The target is the DUF4911 domain-containing protein from Saganbacteria.

Target sequence: MKNSIDYYIKVPAKDIHFWCPFFEAFEGMLVLRTPNPPEGEIGILHISVSPDFKEQFEGEVKKHGLEFTNI

Starting nanobody, numbered sequentially along the chain: EVQLVESGGGLVQPGGSLRLSCAASGRPISTYSVGWFRQAPGQEREFVALISSSGDRTDYSDSAKGRFTISRDNAKNTVYLQMNSLKPEDTGVYFCAAAGYDDGNRVYWGQGTQVTVSS

In silico complex, binder last:
């Protein structure tokens, strides 16, 4: 997938077991890249999203109370 | 805040069936995406099944496909995991977890229910 949009989401490290399979369920619309190791109590999800899925993806993130981060 | 309590675990012979329940209180389960996870001693917690908040998306691990069914009954505020054709490899503590709208990035985890598949 060329021209994908990269997003970074901070989540509590204890919740990574939930979020990884949650996002992987959107197979074909996004790619979950290897999650960063926890930085203390915080994990970072790196997700590359198809442009066609951008609005749906951002809606799902907001619906679940998640916030994007720039780094 | 939502509280989750799992029930329905037990001892079953290989090939048998169990239905796990994840009963929610405090908030409607319909506002959450809910997953089932399992953990054997000395292993990491493993994804089993997920149902989206809308209820129109379900997903299963490879080991669960064809044998397990996740469902939701909003009137009973409960999410179920129907487990058929159970194998010794399915033994572990089963947890439900919920994440949803307006709770920040919180995931709520239940206490777990033990499932043992043994002859």
């Amino acid at each position: 997938m060329k021209n994908s949009i990269d997003y970074y989401i901070k989540v509590p490290a204890k919740d990574i077991h939930f979020w990884c399979p949650f996002f992987e369920a959107f197979e074909g619309m996004l790619v979950l890249r290897t999650p960063n190791p926890p930085e203390g109590e915080i994990g970072i999800l790196h997700i590359s999203v198809s442009p066609d899925f951008k609005e749906q993806f951002e809606g799902e993130v907001k619906k679940h109370g998640l916030e994007f981060t720039n780094i | 805040e939502v509280q989750l309590v799992e029930s329905g675990g037990g001892l079953v012979q290989p090939g048998g069936s169990l239905r796990l329940s994840c009963a929610a209180s405090g908030r409607p389960i319909s506002t959450y995406s809910v997953g089932w996870f399992r953990q054997a001693p000395g292993q990491e917690r493993e994804f089993v099944a997920l149902i989206s908040s809308s209820g129109d998306r379900t997903d299963y691990s490879d080991s669960a496909k064809g044998r397990f069914t996740i469902s939701r009954d909003n009137a009973k505020n409960t999410v179920y995991l129907q487990m058929n054709s159970l194998k010794p490899e399915d033994t572990g503590v089963y947890f439900c977890a919920a994440a949803g709208y307006d709770d920040g990035n919180r995931v709520y985890w239940g206490q777990g229910t033990q499932v043992t598949v043994s002859s």

Nothing was assayed: every structure and every effect on binding is a model's prediction.

Round 1 introduced Leu50Glu into the binder, and predicted binding became much looser. Leu50, in CDR2, had rested against the target's Phe22. The variant could not be placed reliably on the target, but a likely problem is the cost of burying a carboxylate against an aromatic ring. The starting design remained the baseline.

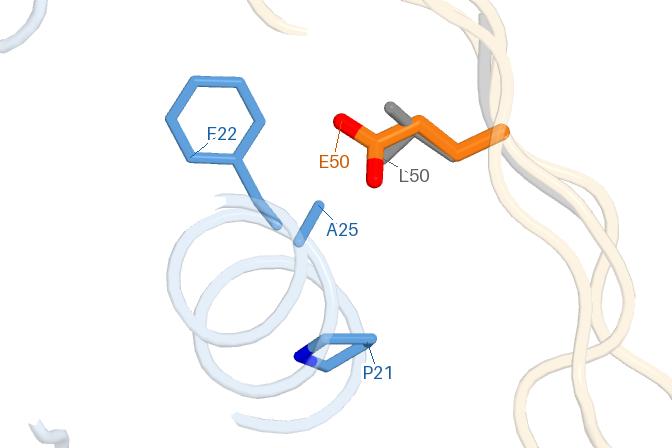
Leu50Glu laid onto the earlier design's pose near target Pro21, Phe22 and Ala25, with the old side chain gray, the new one orange and target residues blue. Each close-up shows one of several predicted models, with close polar atoms joined by dashes; some don't hold up in repeat predictions, and the text doesn't count them.

In round 2, Asp59Arg + Val107Ile brought a large predicted gain in complex formation. In CDR2, Asp59 had touched only the target's Ala25, whereas arginine also lay along Pro21 and Glu24 and formed a salt bridge with the latter. In CDR3, Ile107 kept valine's packing against target Asp15, Phe18 and Trp19, though a backbone hydrogen bond to Asp15 disappeared. Better charge matching and fuller hydrophobic packing may both have helped. Both mutations entered the baseline.

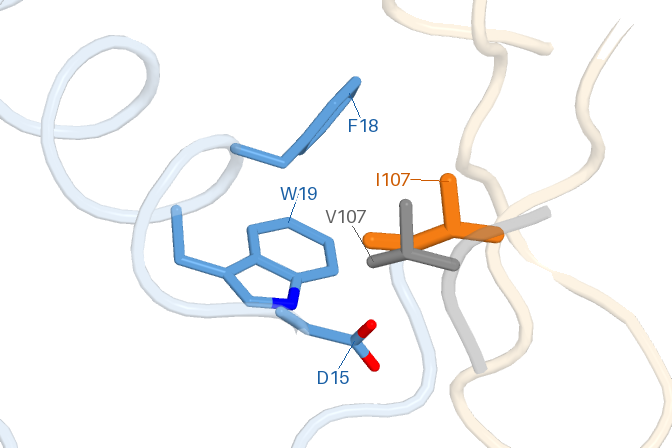
Val107Ile with target Asp15, Phe18 and Trp19.

Next to this baseline, round 3's Arg59Asp + Ile107Thr variant was predicted to bind far worse. No dependable pose emerged. Presumably aspartate gave up the salt bridge to the target's Glu24, while threonine brought a polar hydroxyl to where isoleucine had covered its aromatic rings. Neither was kept.

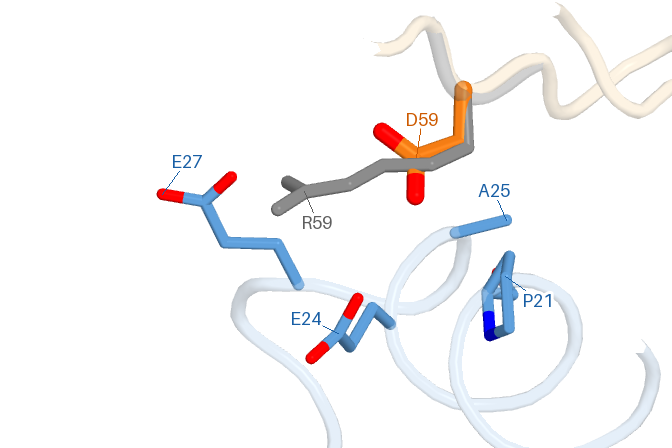
Arg59Asp laid onto the earlier design's pose, with target Pro21, Glu24, Ala25 and Glu27.

Under Ser53Trp + Asn105Trp, in round 4, predicted affinity went down. Ser53 in CDR2 had hydrogen-bonded to the target's Lys63; tryptophan leaned on that lysine and bonded to Glu60 instead. Asn105 in CDR3 had touched only target Leu66, while Trp105 spread over a patch that also included Lys10, Pro12 and Ile42. A wider footprint was not enough, and the pair was dropped.

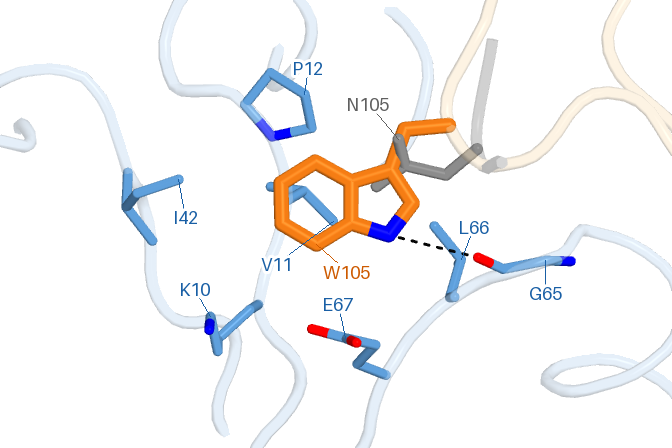
Asn105Trp with target Lys10, Pro12, Ile42, Gly65 and Leu66.

The Ser33His + Asn105Trp variant of round 5 engaged the target far less strongly in the model than the baseline did. In CDR1, His33 preserved serine's contacts with target Phe22 and His64 and added Phe18, but the binder's Ser53 and Arg57 lost hydrogen bonds. This time Trp105 only grazed the target. The larger residue at 33 may have disturbed its neighbours, though its effect was not isolated. The baseline stood.

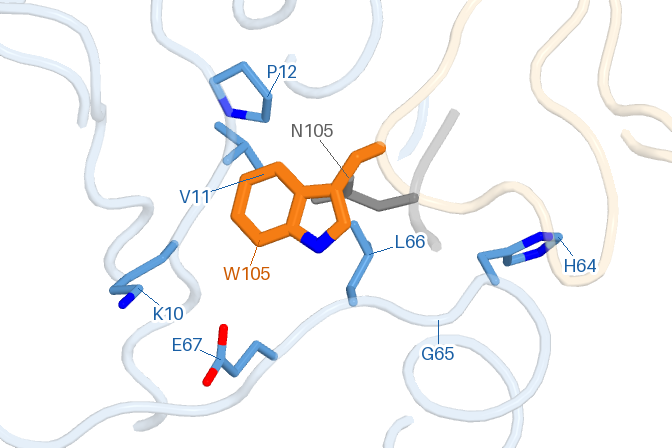
Asn105Trp with target Pro12, His64, Gly65 and Leu66.

When round 6 introduced Leu50Phe + Ser53Leu, the model showed looser binding. Phe50 kept contact with the target's Phe22 but traded Phe18 for Ala25, and the binder's Arg59 came away from target Pro21. Leu53 touched target His64 but had no hydroxyl to bond with Lys63. Either change could account for the loss, and both were discarded.

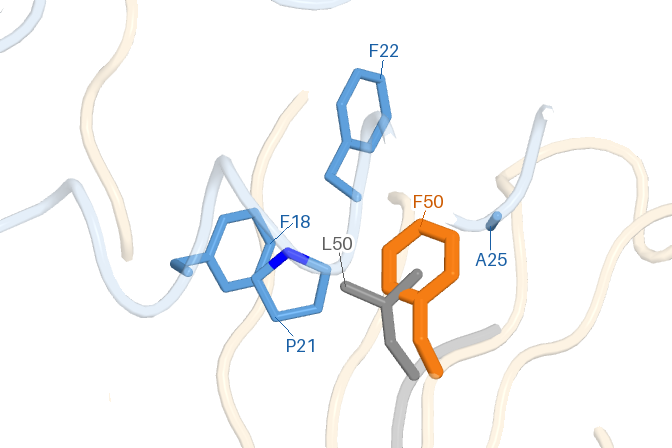
Leu50Phe with target Phe18, Pro21, Phe22 and Ala25.

The consequence of Tyr101Pro + Asn105Asp, in round 7, was a predicted gain in complex formation. Tyr101 in CDR3 had packed against the target's Lys63 and shared a backbone hydrogen bond with it; proline scarcely reached that residue. Position 105 moved from target Leu66, in a loop, to Pro12, in a strand. These contacts do not explain the gain, although proline may have stiffened CDR3 in a useful shape. Both mutations were carried forward.

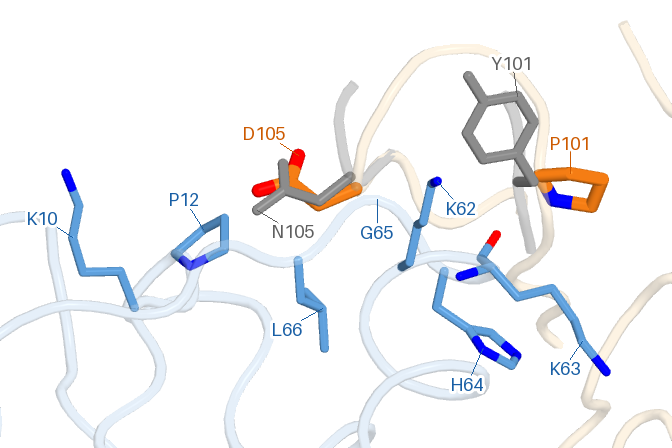
Tyr101Pro + Asn105Asp with target Lys10, Pro12, Lys63 and Leu66.

Compared with the updated baseline, Leu50Phe + Arg59Tyr was predicted to bind far worse in round 8. Arg59 by now formed salt bridges with both Glu24 and Glu27 of the target. Tyrosine packed against the same residues as arginine but carried no charge, and Phe50 added target Pro21 and Ala25 to leucine's contacts. This suggests that extra packing could not replace the charge pairing, though phenylalanine may also have been too bulky. Neither was retained.

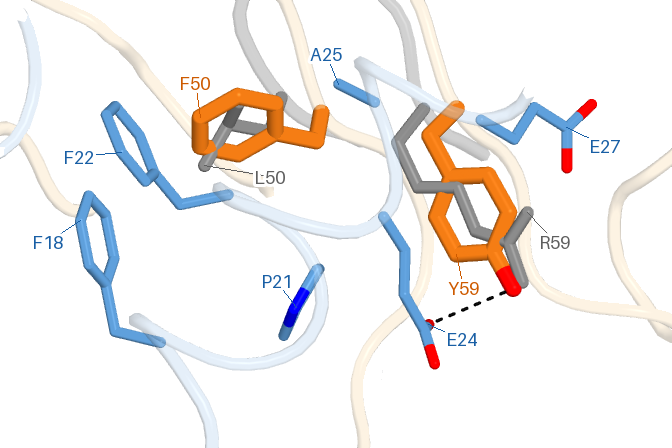
Leu50Phe + Arg59Tyr with target Phe18, Phe22, Glu24 and Glu27.

Under Arg59Asp + Ala99Asn, in round 9, computed affinity fell sharply. Asp59 touched only the target's Ala25 and lost both salt bridges. In CDR3, Asn99 met target Phe18 and Trp19 as alanine had, but with a polar amide, and the binder's Ser33 lost its hydrogen bond to target His64. Each mutation plausibly mismatched its surroundings, and the baseline was unchanged.

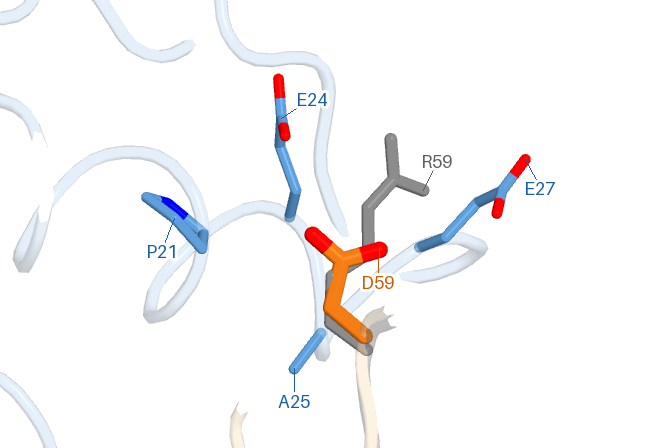
Arg59Asp with target Pro21, Glu24, Ala25 and Glu27.

Round 10's Gly100Ser + Ile107Thr variant was predicted to engage the target much less strongly than the baseline. Position 100, in CDR3, made little contact before or after. Thr107 kept isoleucine's partners and added a hydrogen bond to target Asp15, but the pose shifted, and the binder's Ser33 and Ser53 lost their bonds to target His64 and Lys63. The new polar contact apparently could not make up for that, and the pair was set aside.

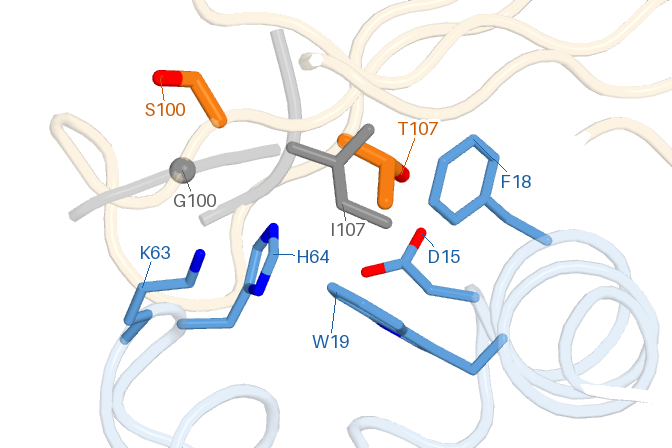
Gly100Ser + Ile107Thr with target Asp15, Phe18, Trp19, Lys63 and His64.

With Ser52Asn introduced in round 11, predicted binding tightened. Ser52, in CDR2, had only brushed the target's Phe26, and asparagine brushed both Phe22 and Phe26. The gain belongs to this lone mutation, but such faint contacts do not explain it. Asn52 joined the baseline.

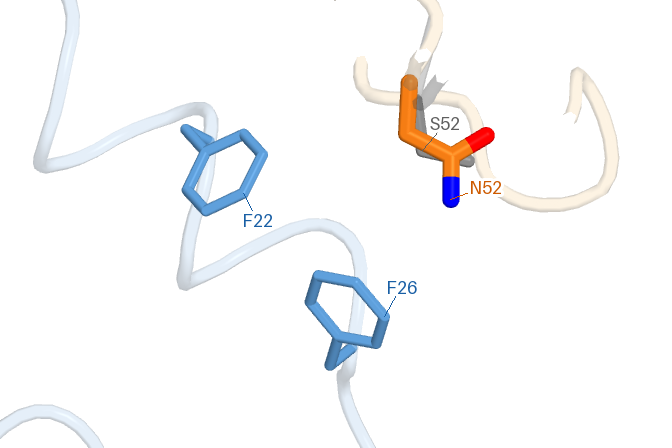
Ser52Asn with target Phe22 and Phe26.

In round 12, Ser53Arg + Gly100Pro led to a predicted loss in complex formation. Arg53 lay against the target's Lys63, replacing serine's hydrogen bond with a contact between two positively charged residues. Pro100 and the binder's Asp102 and Asp103 gained backbone hydrogen bonds to target Lys63 or His64. The change at 53, or strain from replacing a flexible glycine, may have outweighed them. Neither mutation was kept.

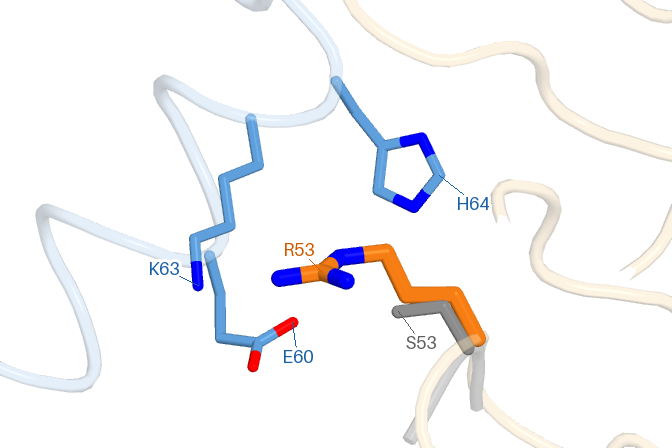
Ser53Arg with target Glu60, Lys63 and His64.

Beside the baseline, the Leu50Val + Arg59His variant of round 13 bound worse in the model. The shorter Val50 kept the target's Phe22 and gained Pro21 but no longer reached Phe18. His59 retained arginine's packing, yet offered only a hydrogen bond to target Glu24 in place of the salt bridges. A mostly neutral histidine seems a poorer partner for this acidic patch, and the pair was dropped.

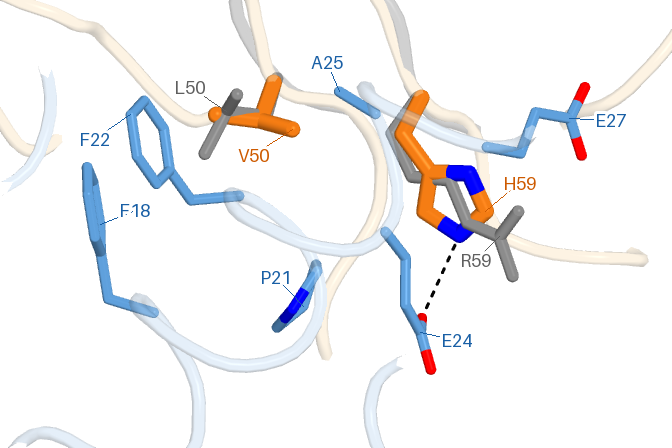
Leu50Val + Arg59His with target Phe18, Pro21, Phe22, Glu24 and Glu27.

Under Ala97Ile, in round 14, predicted affinity dropped steeply. At the base of CDR3, both alanine and isoleucine contacted the target's Phe18, so no lost partner accounts for the result. The likeliest inference is that the ring left room for a methyl group but not for a branched side chain. Ala97 stayed.

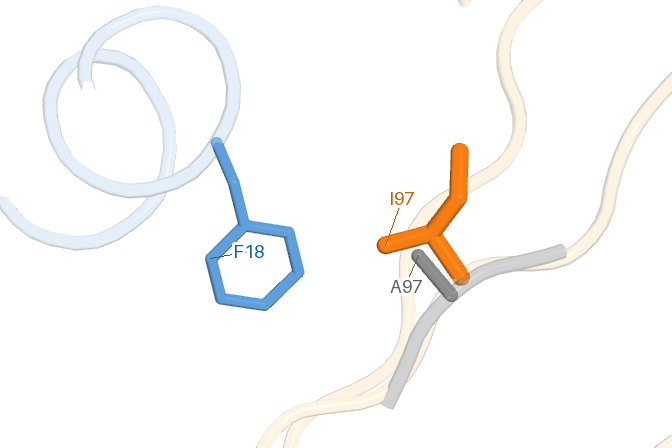
Ala97Ile with target Phe18.

The Ala97Trp + Asp105Gln variant of round 15 was computed to engage the target far less strongly than the baseline did. Ala97 had touched target Phe18, and Asp105 target Pro12, but the variant gave no trustworthy pose for comparison. Crowding at 97 would agree with the previous round, though glutamine's share is unknown. Both were discarded.

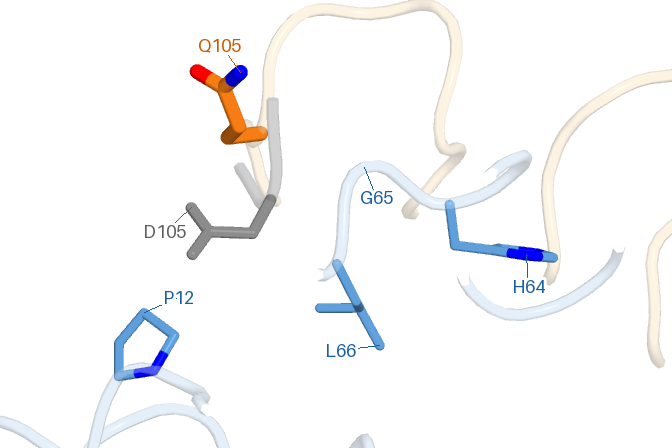
Asp105Gln laid onto the earlier design's pose, with target Pro12, His64, Gly65 and Leu66.

Introducing Ser53Leu + Ile107Val in round 16 gave much looser predicted binding. Leu53 gave up the hydrogen bond to target Lys63 and hardly reached His64, and the binder's Arg59 lost contact with target Pro21. Val107 still met target Asp15, Phe18 and Trp19, but with one carbon fewer it may have filled the space less well. The baseline held.

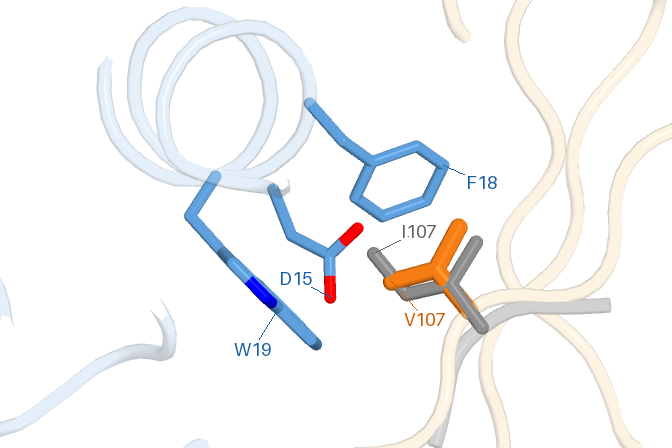
Ile107Val with target Asp15, Phe18 and Trp19.

For Ala99Leu + Gly104Pro, in round 17, the predicted consequence was a large loss in complex formation. Leu99 reached past target Phe18 and Trp19 to His64, and Pro104, also in CDR3, settled against target Gly65 and Leu66, where glycine had made little contact. Backbone hydrogen bonds appeared, but the binder's Ser33 lost its bond to His64, Ile107 left Trp19, and Asp105 left target Pro12. The new contacts seem to have displaced better ones, and neither mutation was retained.

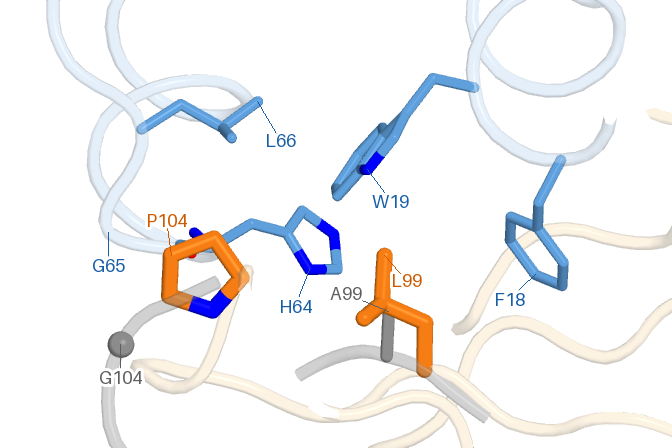
Ala99Leu + Gly104Pro with target Phe18, Trp19, His64, Gly65 and Leu66.

Against the baseline, round 18's Ala99Ile variant was predicted to bind worse. Isoleucine added target Phe22 and His64 to alanine's contacts, and new backbone hydrogen bonds formed nearby. However, the binder's Ser33 and Ser53 lost their hydrogen bonds, and Ile107 again left target Trp19. Every larger residue tried at 99 coincided with loss of the Ser33 bond, which points to crowding. Ala99 stayed.

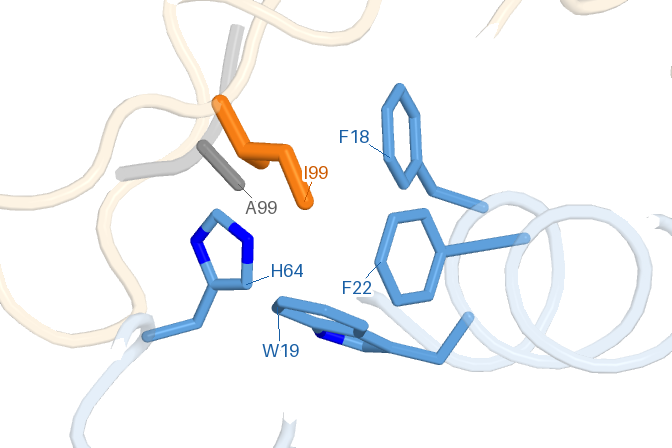
Ala99Ile with target Phe18, Trp19, Phe22 and His64.

Under Ser33Asp + Ser53Thr, in round 19, modelled affinity went down. Asp33 kept serine's contacts with target Phe22 and His64 and gained a salt bridge to Lys63, but it also sat close to the target's negatively charged Glu60. Thr53 only skimmed Lys63, without serine's hydrogen bond. Repulsion and the missing bond may have outweighed the salt bridge, and the pair was not kept.

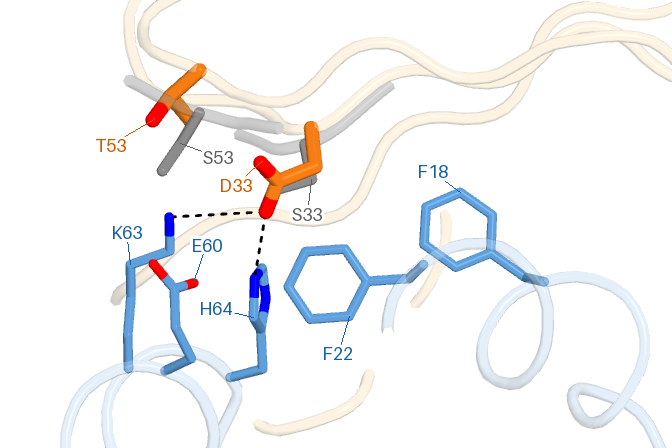
Ser33Asp + Ser53Thr with target Phe22, Glu60, Lys63 and His64.

The best design overall was the baseline set in round 11, carrying Ser52Asn + Asp59Arg + Tyr101Pro + Asn105Asp + Val107Ile. It was predicted to bind far better than the starting nanobody, with a confidently modelled interface.

Final sequence: EVQLVESGGGLVQPGGSLRLSCAASGRPISTYSVGWFRQAPGQEREFVALINSSGDRTRYSDSAKGRFTISRDNAKNTVYLQMNSLKPEDTGVYFCAAAGPDDGDRIYWGQGTQVTVSS

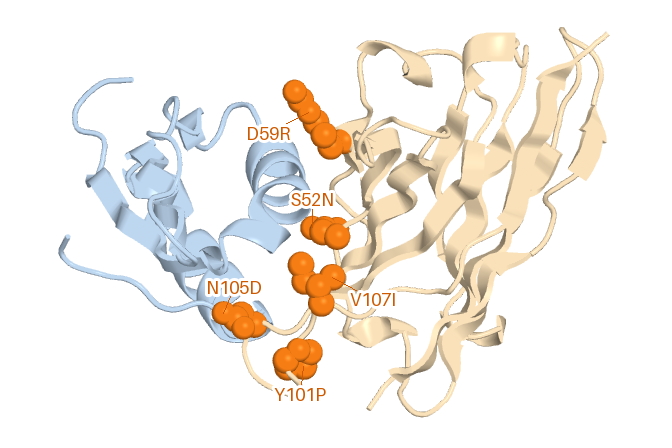
The whole final complex, with the target pale blue, the binder pale orange and the side chains that differ from the start as orange spheres.

The predictions favor a binder that covers the target's helical patch of Phe18, Trp19 and Phe22 with nonpolar side chains of closely matched size: alanine at 97 and 99, leucine at 50 and isoleucine at 107. The framework aromatics Phe37, Phe47 and Trp109 complete the cover over target His17, Phe18 and Pro21.

Around that patch, they favor arginine at binder position 59, to pair with target Glu24 and Glu27, and small serines at 33 and 53, to hydrogen-bond with target His64 and Lys63. Asn52 was favored on its own and Pro101 with Asp105 as a pair, for reasons the contacts leave open. Only positions 50, 52, 97 and 99 were mutated singly, so the other preferences are less certain.

The predictions argue against negative charge at binder positions 50 and 59, polarity at 107, and added bulk at 33, 53, 97 and 99. On this target, extra contacts repeatedly failed to improve predicted binding when they came at the expense of existing salt bridges, hydrogen bonds or close packing.